Engineer: How does a binder hold a helical surface where small and nonpolar side chains lie among histidines, beside a charged loop? The target is a roadblock/LC7 domain-containing protein from Micromonospora.

Target sequence: MHVDTVMDTELRRLRRRRPEVAGTVLGGRDGMLISSDLPTTDATHLAALAAVSFGVGHQVAHTVRGGGFRESVVHTATGSVVTYPAGRHALLTLVTGADADLEALHVEARAVAERAGSAFDSQRVAVGATP

Starting minibinder, 85 residues: SITLAQVEARLITISFLVSAYKFFKDTHDKGEANPDDEEYYQFLVEAIKRLFRELASLQRKKAAGEISENEQKLMEILKYYLENN

Backbone model:
């Protein structure tokens, strides 16, 4: 019997509620893969690219005096790839189809990112509680 | 054991983290960092420290004759970016 992490449950629930979401990746801000519903090679690369998008976003925000990172959106020919801060240490990346209503998606995705990221933050503290 | 896909992903992140560290360290040293810049800079400082520790670990593994082909590639990437070619 396998026990799903809170993070895996949150990502699976999001996909069920939002059929326009074709893929999810939760990764560390350093680009380490944490959890995903994509094939492992794709998820590994996308987690790394999301970390770069996050860092580039900080450089852009600094350059234009726009404050910190809020989200990254890349529009492709077939849909969108959106990256959100997830708690203090992670990033949630969503792959969507062409017809996704991104305004509505942002609202739910930020909530999911906060729950999944907070679970990851708590897991990190529990593992490191006895240094 | 690490996969080739993981090595490819590490090349992407290591090269970026080193570049971003230099950018935000310069901003920090000049006193031009806002609070969000400082928060990200502190993450970068810790990330670079972890990369140095990882390089040292791989060098020890190589010396012990226990390094895999993909670990050797990762070690070479880390050396290149952390030792500033």
């Amino acid at each position: 019997m396998h026990v799903d992490t809170v993070m895996d449950t949150e990502l699976r629930r999001l996909r069920r509620r939002r059929p326009e979401v074709a893929g999810t990746v939760l990764g560390g801000r350093d680009g380490m893969l944490i959890s995903s519903d994509l094939p492992t090679t794709d998820a590994t690369h996308l987690a790394a690219l999301a970390a770069v998008s996050f860092g580039v976003g900080h450089q852009v925000a600094h350059t234009v005096r726009g404050g910190g990172f809020r989200e990254s959106v890349v529009h492709t020919a077939t849909g969108s790839v959106v990256t959100y801060p997830a708690g203090r240490h992670a990033l949630l990346t969503l792959v969507t189809g062409a017809d996704a209503d991104l305004e509505a998606l942002h609202v739910e995705a930020r909530a999911v990112a906060e729950r999944a990221g907070s679970a990851f933050d708590s897991q990190r503290v529990a593992v490191g509680a006895t240094p | 054991s690490i996969t080739l896909a993981q090595v490819e992903a590490r090349l992407i992140t290591i090269s970026f983290l080193v570049s971003a560290y230099k950018f935000f360290k310069d901003t920090h040293d000049k006193g031009e960092a806002n609070p969000d810049d400082e928060e990200y800079y502190q993450f970068l400082v810790e990330a670079i420290k972890r990369l140095f520790r990882e390089l040292a670990s791989l060098q020890r593994k190589k010396a012990a004759g226990e390094i895999s082909e993909n670990e050797q590639k990762l070690m070479e990437i880390l050396k290149y970016y952390l030792e500033n070619n």

Analyst: It has to bury the nonpolar surface while accommodating the polar groups around it, and this design brings two helices to the task. All structures and outcomes here are computed predictions, with no experimental confirmation.

Engineer: The first step is F16→V. In binder helix 1, F16 rests against target V52, G55 and V56. What happens?

Analyst: The edit is predicted to be strongly deleterious, and the binder has no reliable placement. Valine probably cannot reach into the space left by the target's glycine. The starting design remains the parent sequence, the best so far, on which each step builds.

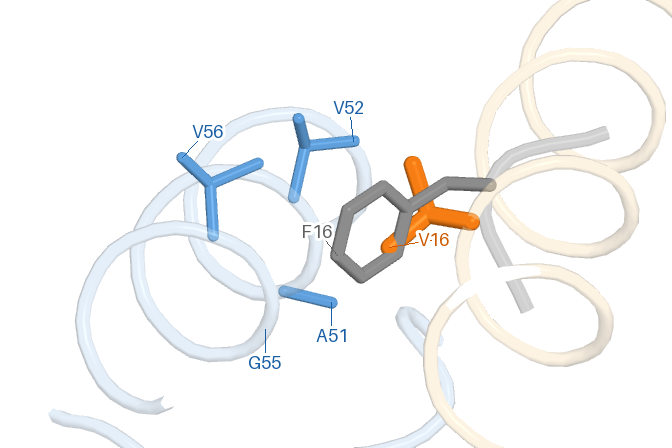
Binder edit F16→V near target A51, V52, G55 and V56, with the old side chain gray, the new one orange and target residues blue. The close-ups each come from a single predicted structure, whose polar contacts are dashed; only those that persist from model to model count as bonds in the text.

Engineer: What about T27→V with A63→K? T27, in helix 1, touches target H62, while binder A63, in helix 2, has no steady target contact.

Analyst: The pair comes out ahead in the prediction and becomes the parent sequence. V27 still meets target H62, and K63 stays off the interface. Replacing a hydroxyl with a methyl may suit the histidine ring, but neither edit can be credited alone.

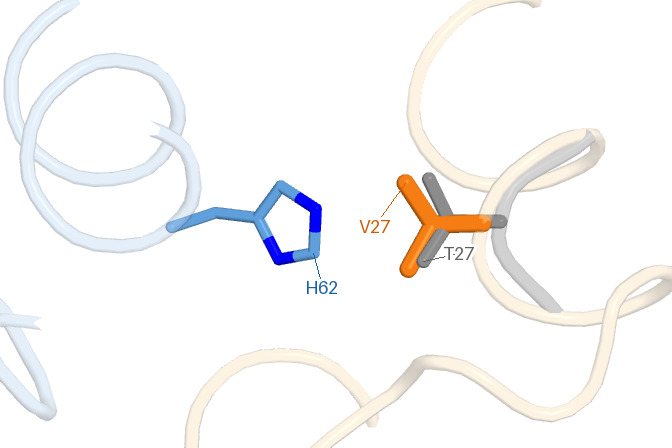
Binder edit T27→V beside target H62.

Engineer: And F16→N, at the ring covering target V52, G55 and V56?

Analyst: It is heavily disfavored by the calculation. Asparagine keeps only the contact with target V52, so a short polar amide seems a poor cover for this nonpolar patch.

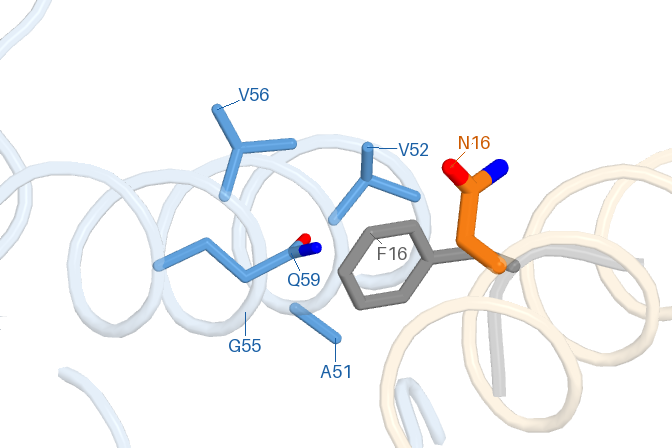
Binder edit F16→N with target V52, G55, V56 and Q59.

Engineer: L17, in helix 1, only grazes target D30. How does L17→F fare?

Analyst: It is predicted to be beneficial and joins the parent sequence. F17 lies against target D30, and binder E8 regains close contact with target H45. The larger side chain plausibly fills a gap beside the loop.

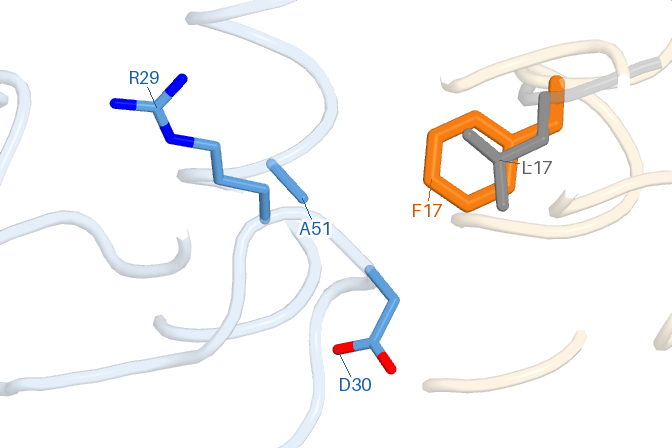
Binder edit L17→F near target R29, D30 and A51.

Engineer: Next is F24→L, where the helix 1 ring meets target H58 and Q59.

Analyst: That is expected to be a much weaker binder. L24 has no lasting target contact, suggesting that nonpolar character without the ring's reach is insufficient. Binder D36 also trades its hydrogen bond to target H58 for one to the backbone of target G68.

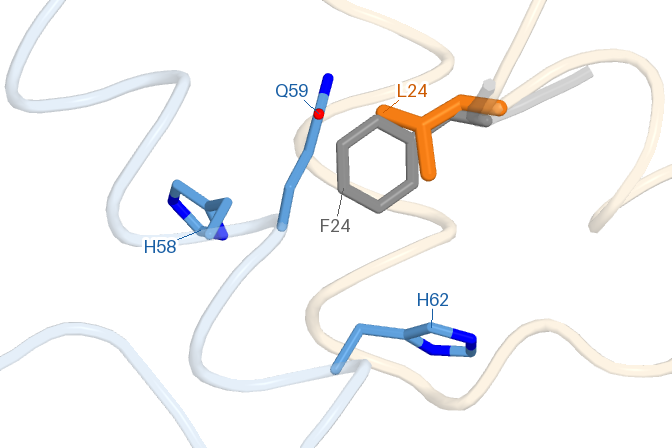
Binder edit F24→L with target H58, Q59 and H62.

Engineer: Binder F52, in helix 2, makes no steady contact with the target. What does F52→K do?

Analyst: It is predicted to be neutral and is not kept. Lysine does not engage the target either, which may be why such different chemistry matters so little.

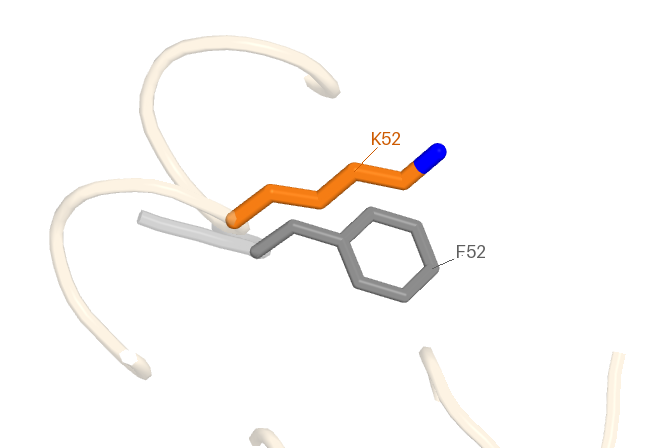
Binder edit F52→K, with no target residue near enough to draw.

Engineer: Now F17→L with Y40→Q. F17 touches target D30, and Y40, in helix 2, lies against target F54, G55 and H58.

Analyst: The pair comes out far behind in the prediction, without a dependable bound arrangement. Reverting F17 gives up an earlier gain, and glutamine probably cannot replace tyrosine's broad face, though their shares are not separated here.

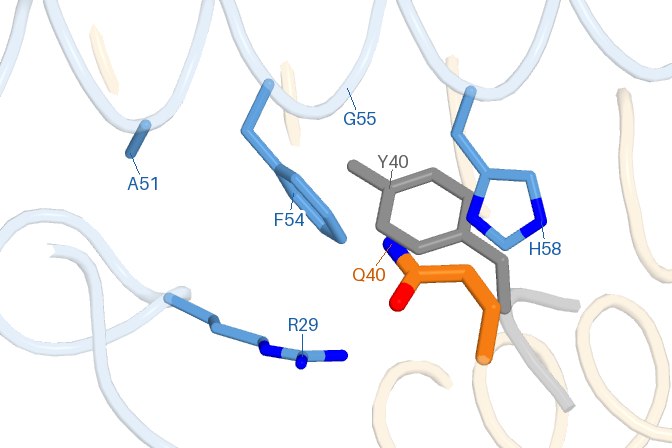
Binder edit Y40→Q near target F54, G55 and H58.

Engineer: F43, in helix 2, sits against target loop residues R29 and D30. How about F43→L?

Analyst: It is expected to hurt considerably. L43 keeps target R29 but loses D30, and binder D36 loses its hydrogen bond to target H58. A flat ring likely spans the two loop residues better than a branched side chain.

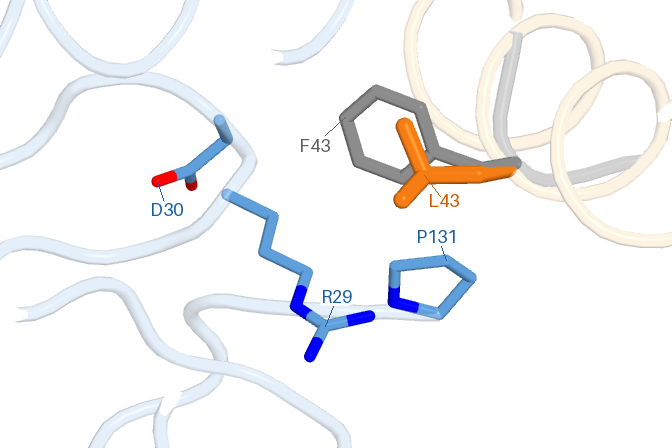
Binder edit F43→L with target R29, D30 and P131.

Engineer: What of F24→S, replacing the ring that meets target H58 and Q59?

Analyst: It is disfavored by the calculation. Serine holds no steady target contact, presumably for lack of reach. The contacts do not explain why it costs less than leucine.

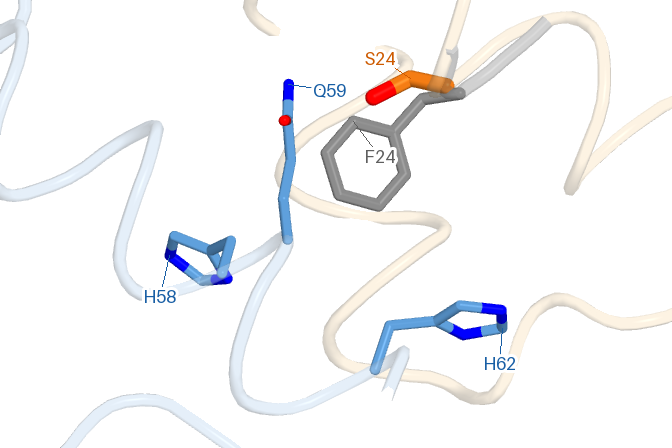
Binder edit F24→S beside target H58, Q59 and H62.

Engineer: This step combines D36→Q and F43→L. In helix 2, D36 hydrogen-bonds to target H58 and touches G68, while F43 covers target R29 and D30.

Analyst: The combination is predicted to be strongly deleterious. Q36 retains only target G68, and L43 only target R29. Since F43→L is already very costly alone, the price of changing the aspartate is unclear.

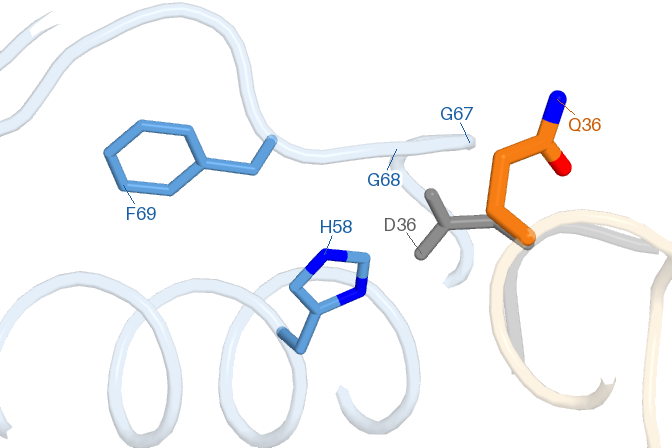
Binder edit D36→Q near target H58, G67, G68 and F69.

Engineer: And Y40→L by itself, where tyrosine covers target F54, G55 and H58?

Analyst: A far weaker binder is expected, and its position on the target becomes uncertain. Leucine is nonpolar too, so the loss probably reflects shape: a ring can lie over the glycine and reach both aromatic neighbors.

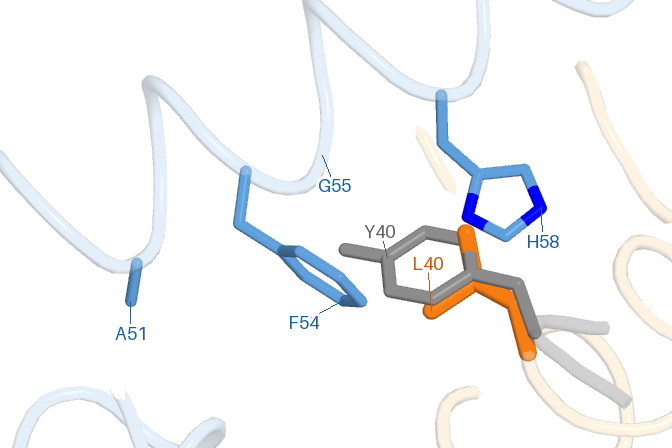
Binder edit Y40→L with target A51, F54, G55 and H58.

Engineer: Consider E8→L with V27→H. In helix 1, E8 touches and hydrogen-bonds to target H45, and V27 contacts target H62.

Analyst: The calculation strongly disfavors the pair and finds no trustworthy placement. Leucine cannot make the glutamate's hydrogen bond, and histidine adds bulk and polarity at position 27. Either could be responsible.

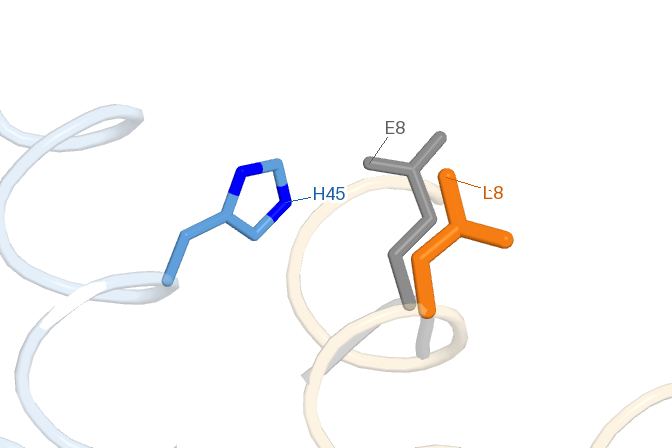
Binder edit E8→L beside target H45.

Engineer: How do A5→K and F16→Y fare together? A5, early in helix 1, touches target T41, and F16 covers target V52, G55 and V56.

Analyst: They come out behind in the prediction. Y16 keeps those contacts and adds hydrogen bonds to target Q59 and the backbone of G55 and V56. K5 keeps target T41 and gains a backbone hydrogen bond with target H45, but binder E8 loses its hold on that histidine. The new bonds may not repay that loss or the cost of burying a hydroxyl.

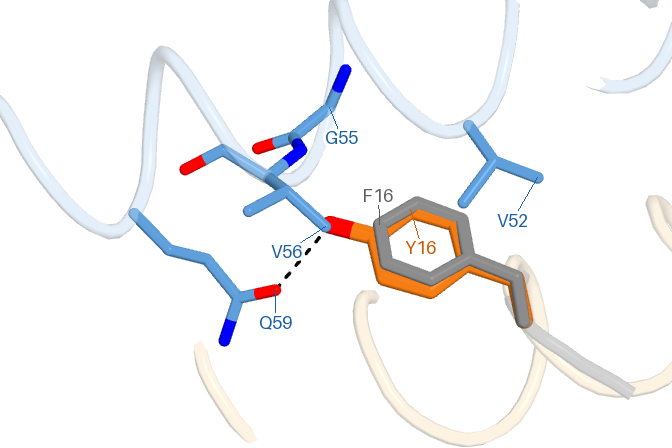
Binder edit F16→Y with target V52, G55, V56 and Q59.

Engineer: Then A9→W with F16→W? A9, in helix 1, meets target T44, and F16 lies over target V52, G55 and V56.

Analyst: This is expected to hurt greatly, and no convincing complex emerges. Two tryptophans may hold the helix too far from the target, though neither can be blamed individually.

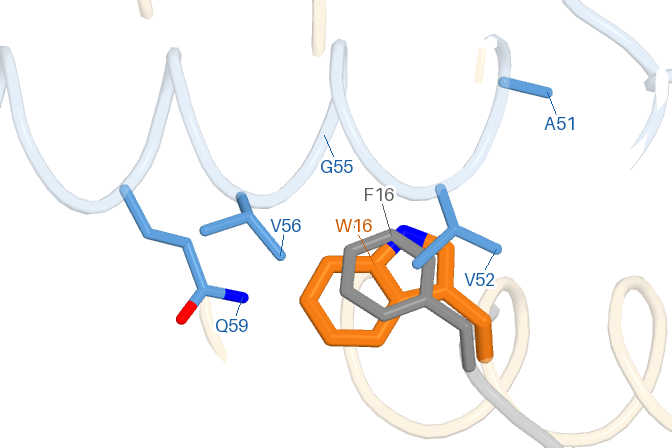
Binder edit F16→W near target V52, G55, V56 and Q59.

Engineer: Binder V45, in helix 2, has no regular partner on the target. What about V45→I?

Analyst: It comes out about level in the prediction, so the parent sequence stands. I45 also stays off the interface, where an extra carbon apparently changes little.

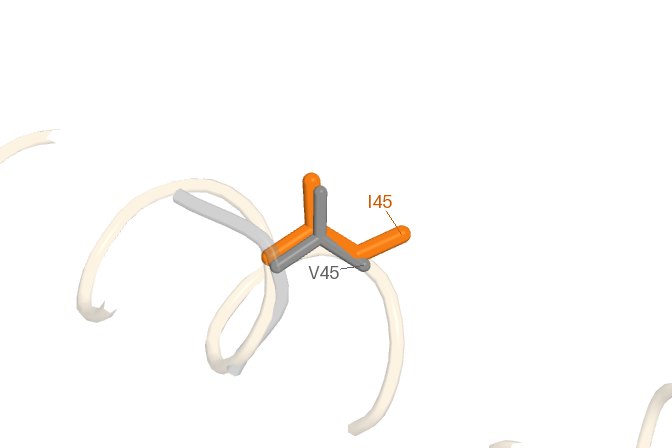
Binder edit V45→I, with no target residue within drawing range.

Engineer: Next come Q6→K and A9→L in helix 1. Q6 brushes target T44, and A9 rests against it.

Analyst: Together they are predicted to be highly deleterious. K6 has no steady target contact, while L9 touches target T44 and H45. Binder A5 loses target T41, and binder E8 loses target H45. Leucine may wedge this end of the helix away, although the lysine could contribute.

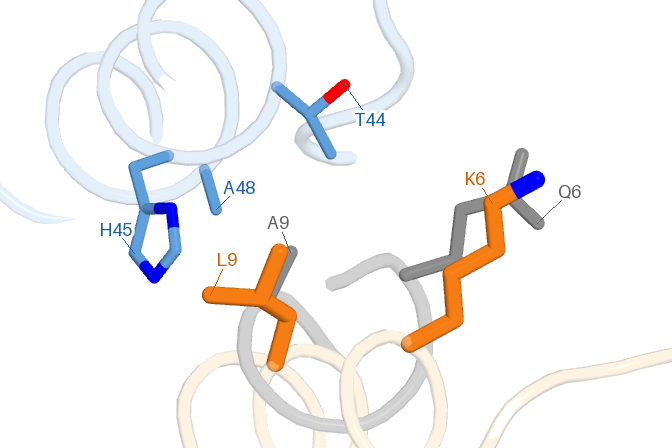
Binder edits A9→L and Q6→K with target T44, H45 and A48.

Engineer: What about A5→G with D37→N? A5 touches target T41, and D37, in helix 2, both lies against and hydrogen-bonds to target H62.

Analyst: The pair falls far behind in the prediction. G5 only skims target T44 and H45. N37 keeps the hydrogen bond but loses the packing, and binder D36 loses its bond to target H58. Glycine may loosen the helix, or the histidines may prefer a negative charge nearby.

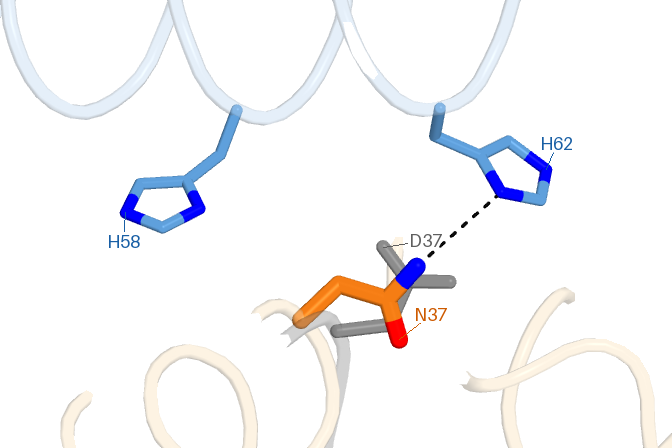
Binder edit D37→N near target H58 and H62.

Engineer: And A5→E with D36→E? A5 meets target T41, while D36 bonds to target H58 and touches G68.

Analyst: This is expected to be a weaker binder. E5 keeps target T41 and E36 keeps target G68, but the bond to H58 disappears, as does binder E8's packing against target H45. Charge is preserved at position 36, so length may matter there, though the effect of E5 is not separated.

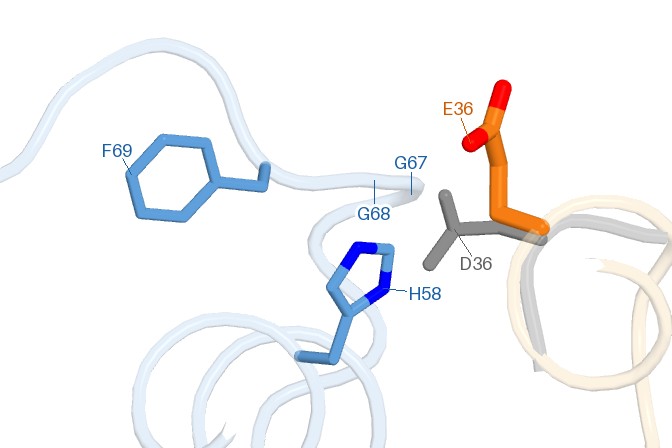
Binder edit D36→E with target H58, G67, G68 and F69.

Engineer: What does V27→H do alone, where valine touches target H62?

Analyst: It is strongly disfavored by the calculation. H27 still meets target H62, and binder F16, F24 and D36 gain contacts with target Q59, H62 and G67, respectively. However, D36 loses its bond to target H58, so the larger residue may shift the fit unfavorably. This edit could suffice to explain the earlier result with E8→L, leaving that edit's own effect unknown.

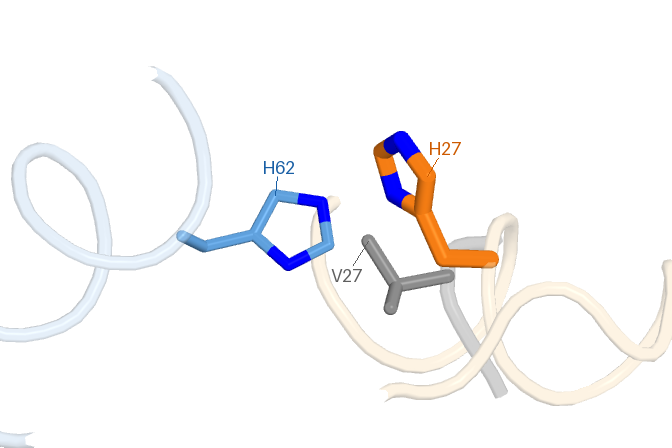
Binder edit V27→H beside target H62.

Engineer: Which design is best overall?

Analyst: The parent sequence carrying T27→V, A63→K and L17→F. It comes out far ahead of the start in the prediction, with a confidently modelled interface.

Final sequence: SITLAQVEARLITISFFVSAYKFFKDVHDKGEANPDDEEYYQFLVEAIKRLFRELASLQRKKKAGEISENEQKLMEILKYYLENN

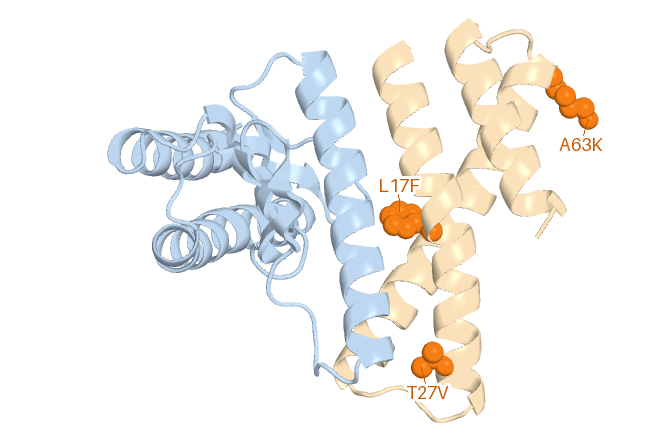
The final complex, with the target pale blue, the binder pale orange and the side chains from L17→F, T27→V and A63→K as orange spheres.

Engineer: So what does this target want from a binder?

Analyst: The predictions favor aromatic rings at the heart of the interface: binder F16 over target V52, G55 and V56, binder F24 against target H58 and Q59, and binder Y40 across target F54, G55 and H58. They also favor binder F17 and F43 against the target loop around D30. At each of these positions, a single edit supports the ring over a smaller aliphatic side chain.

Around the rings, they favor small binder residues at A5 and A9, a compact V27, and the acids E8, D36 and D37 facing target H45, H58 and H62, respectively. Those preferences are less certain because they rest mostly on paired edits. The predictions argue against shrinking the rings or placing histidine at position 27, and probably against adding bulk at position 9 or gaining new contacts at the expense of the existing hydrogen bonds to the target's histidines.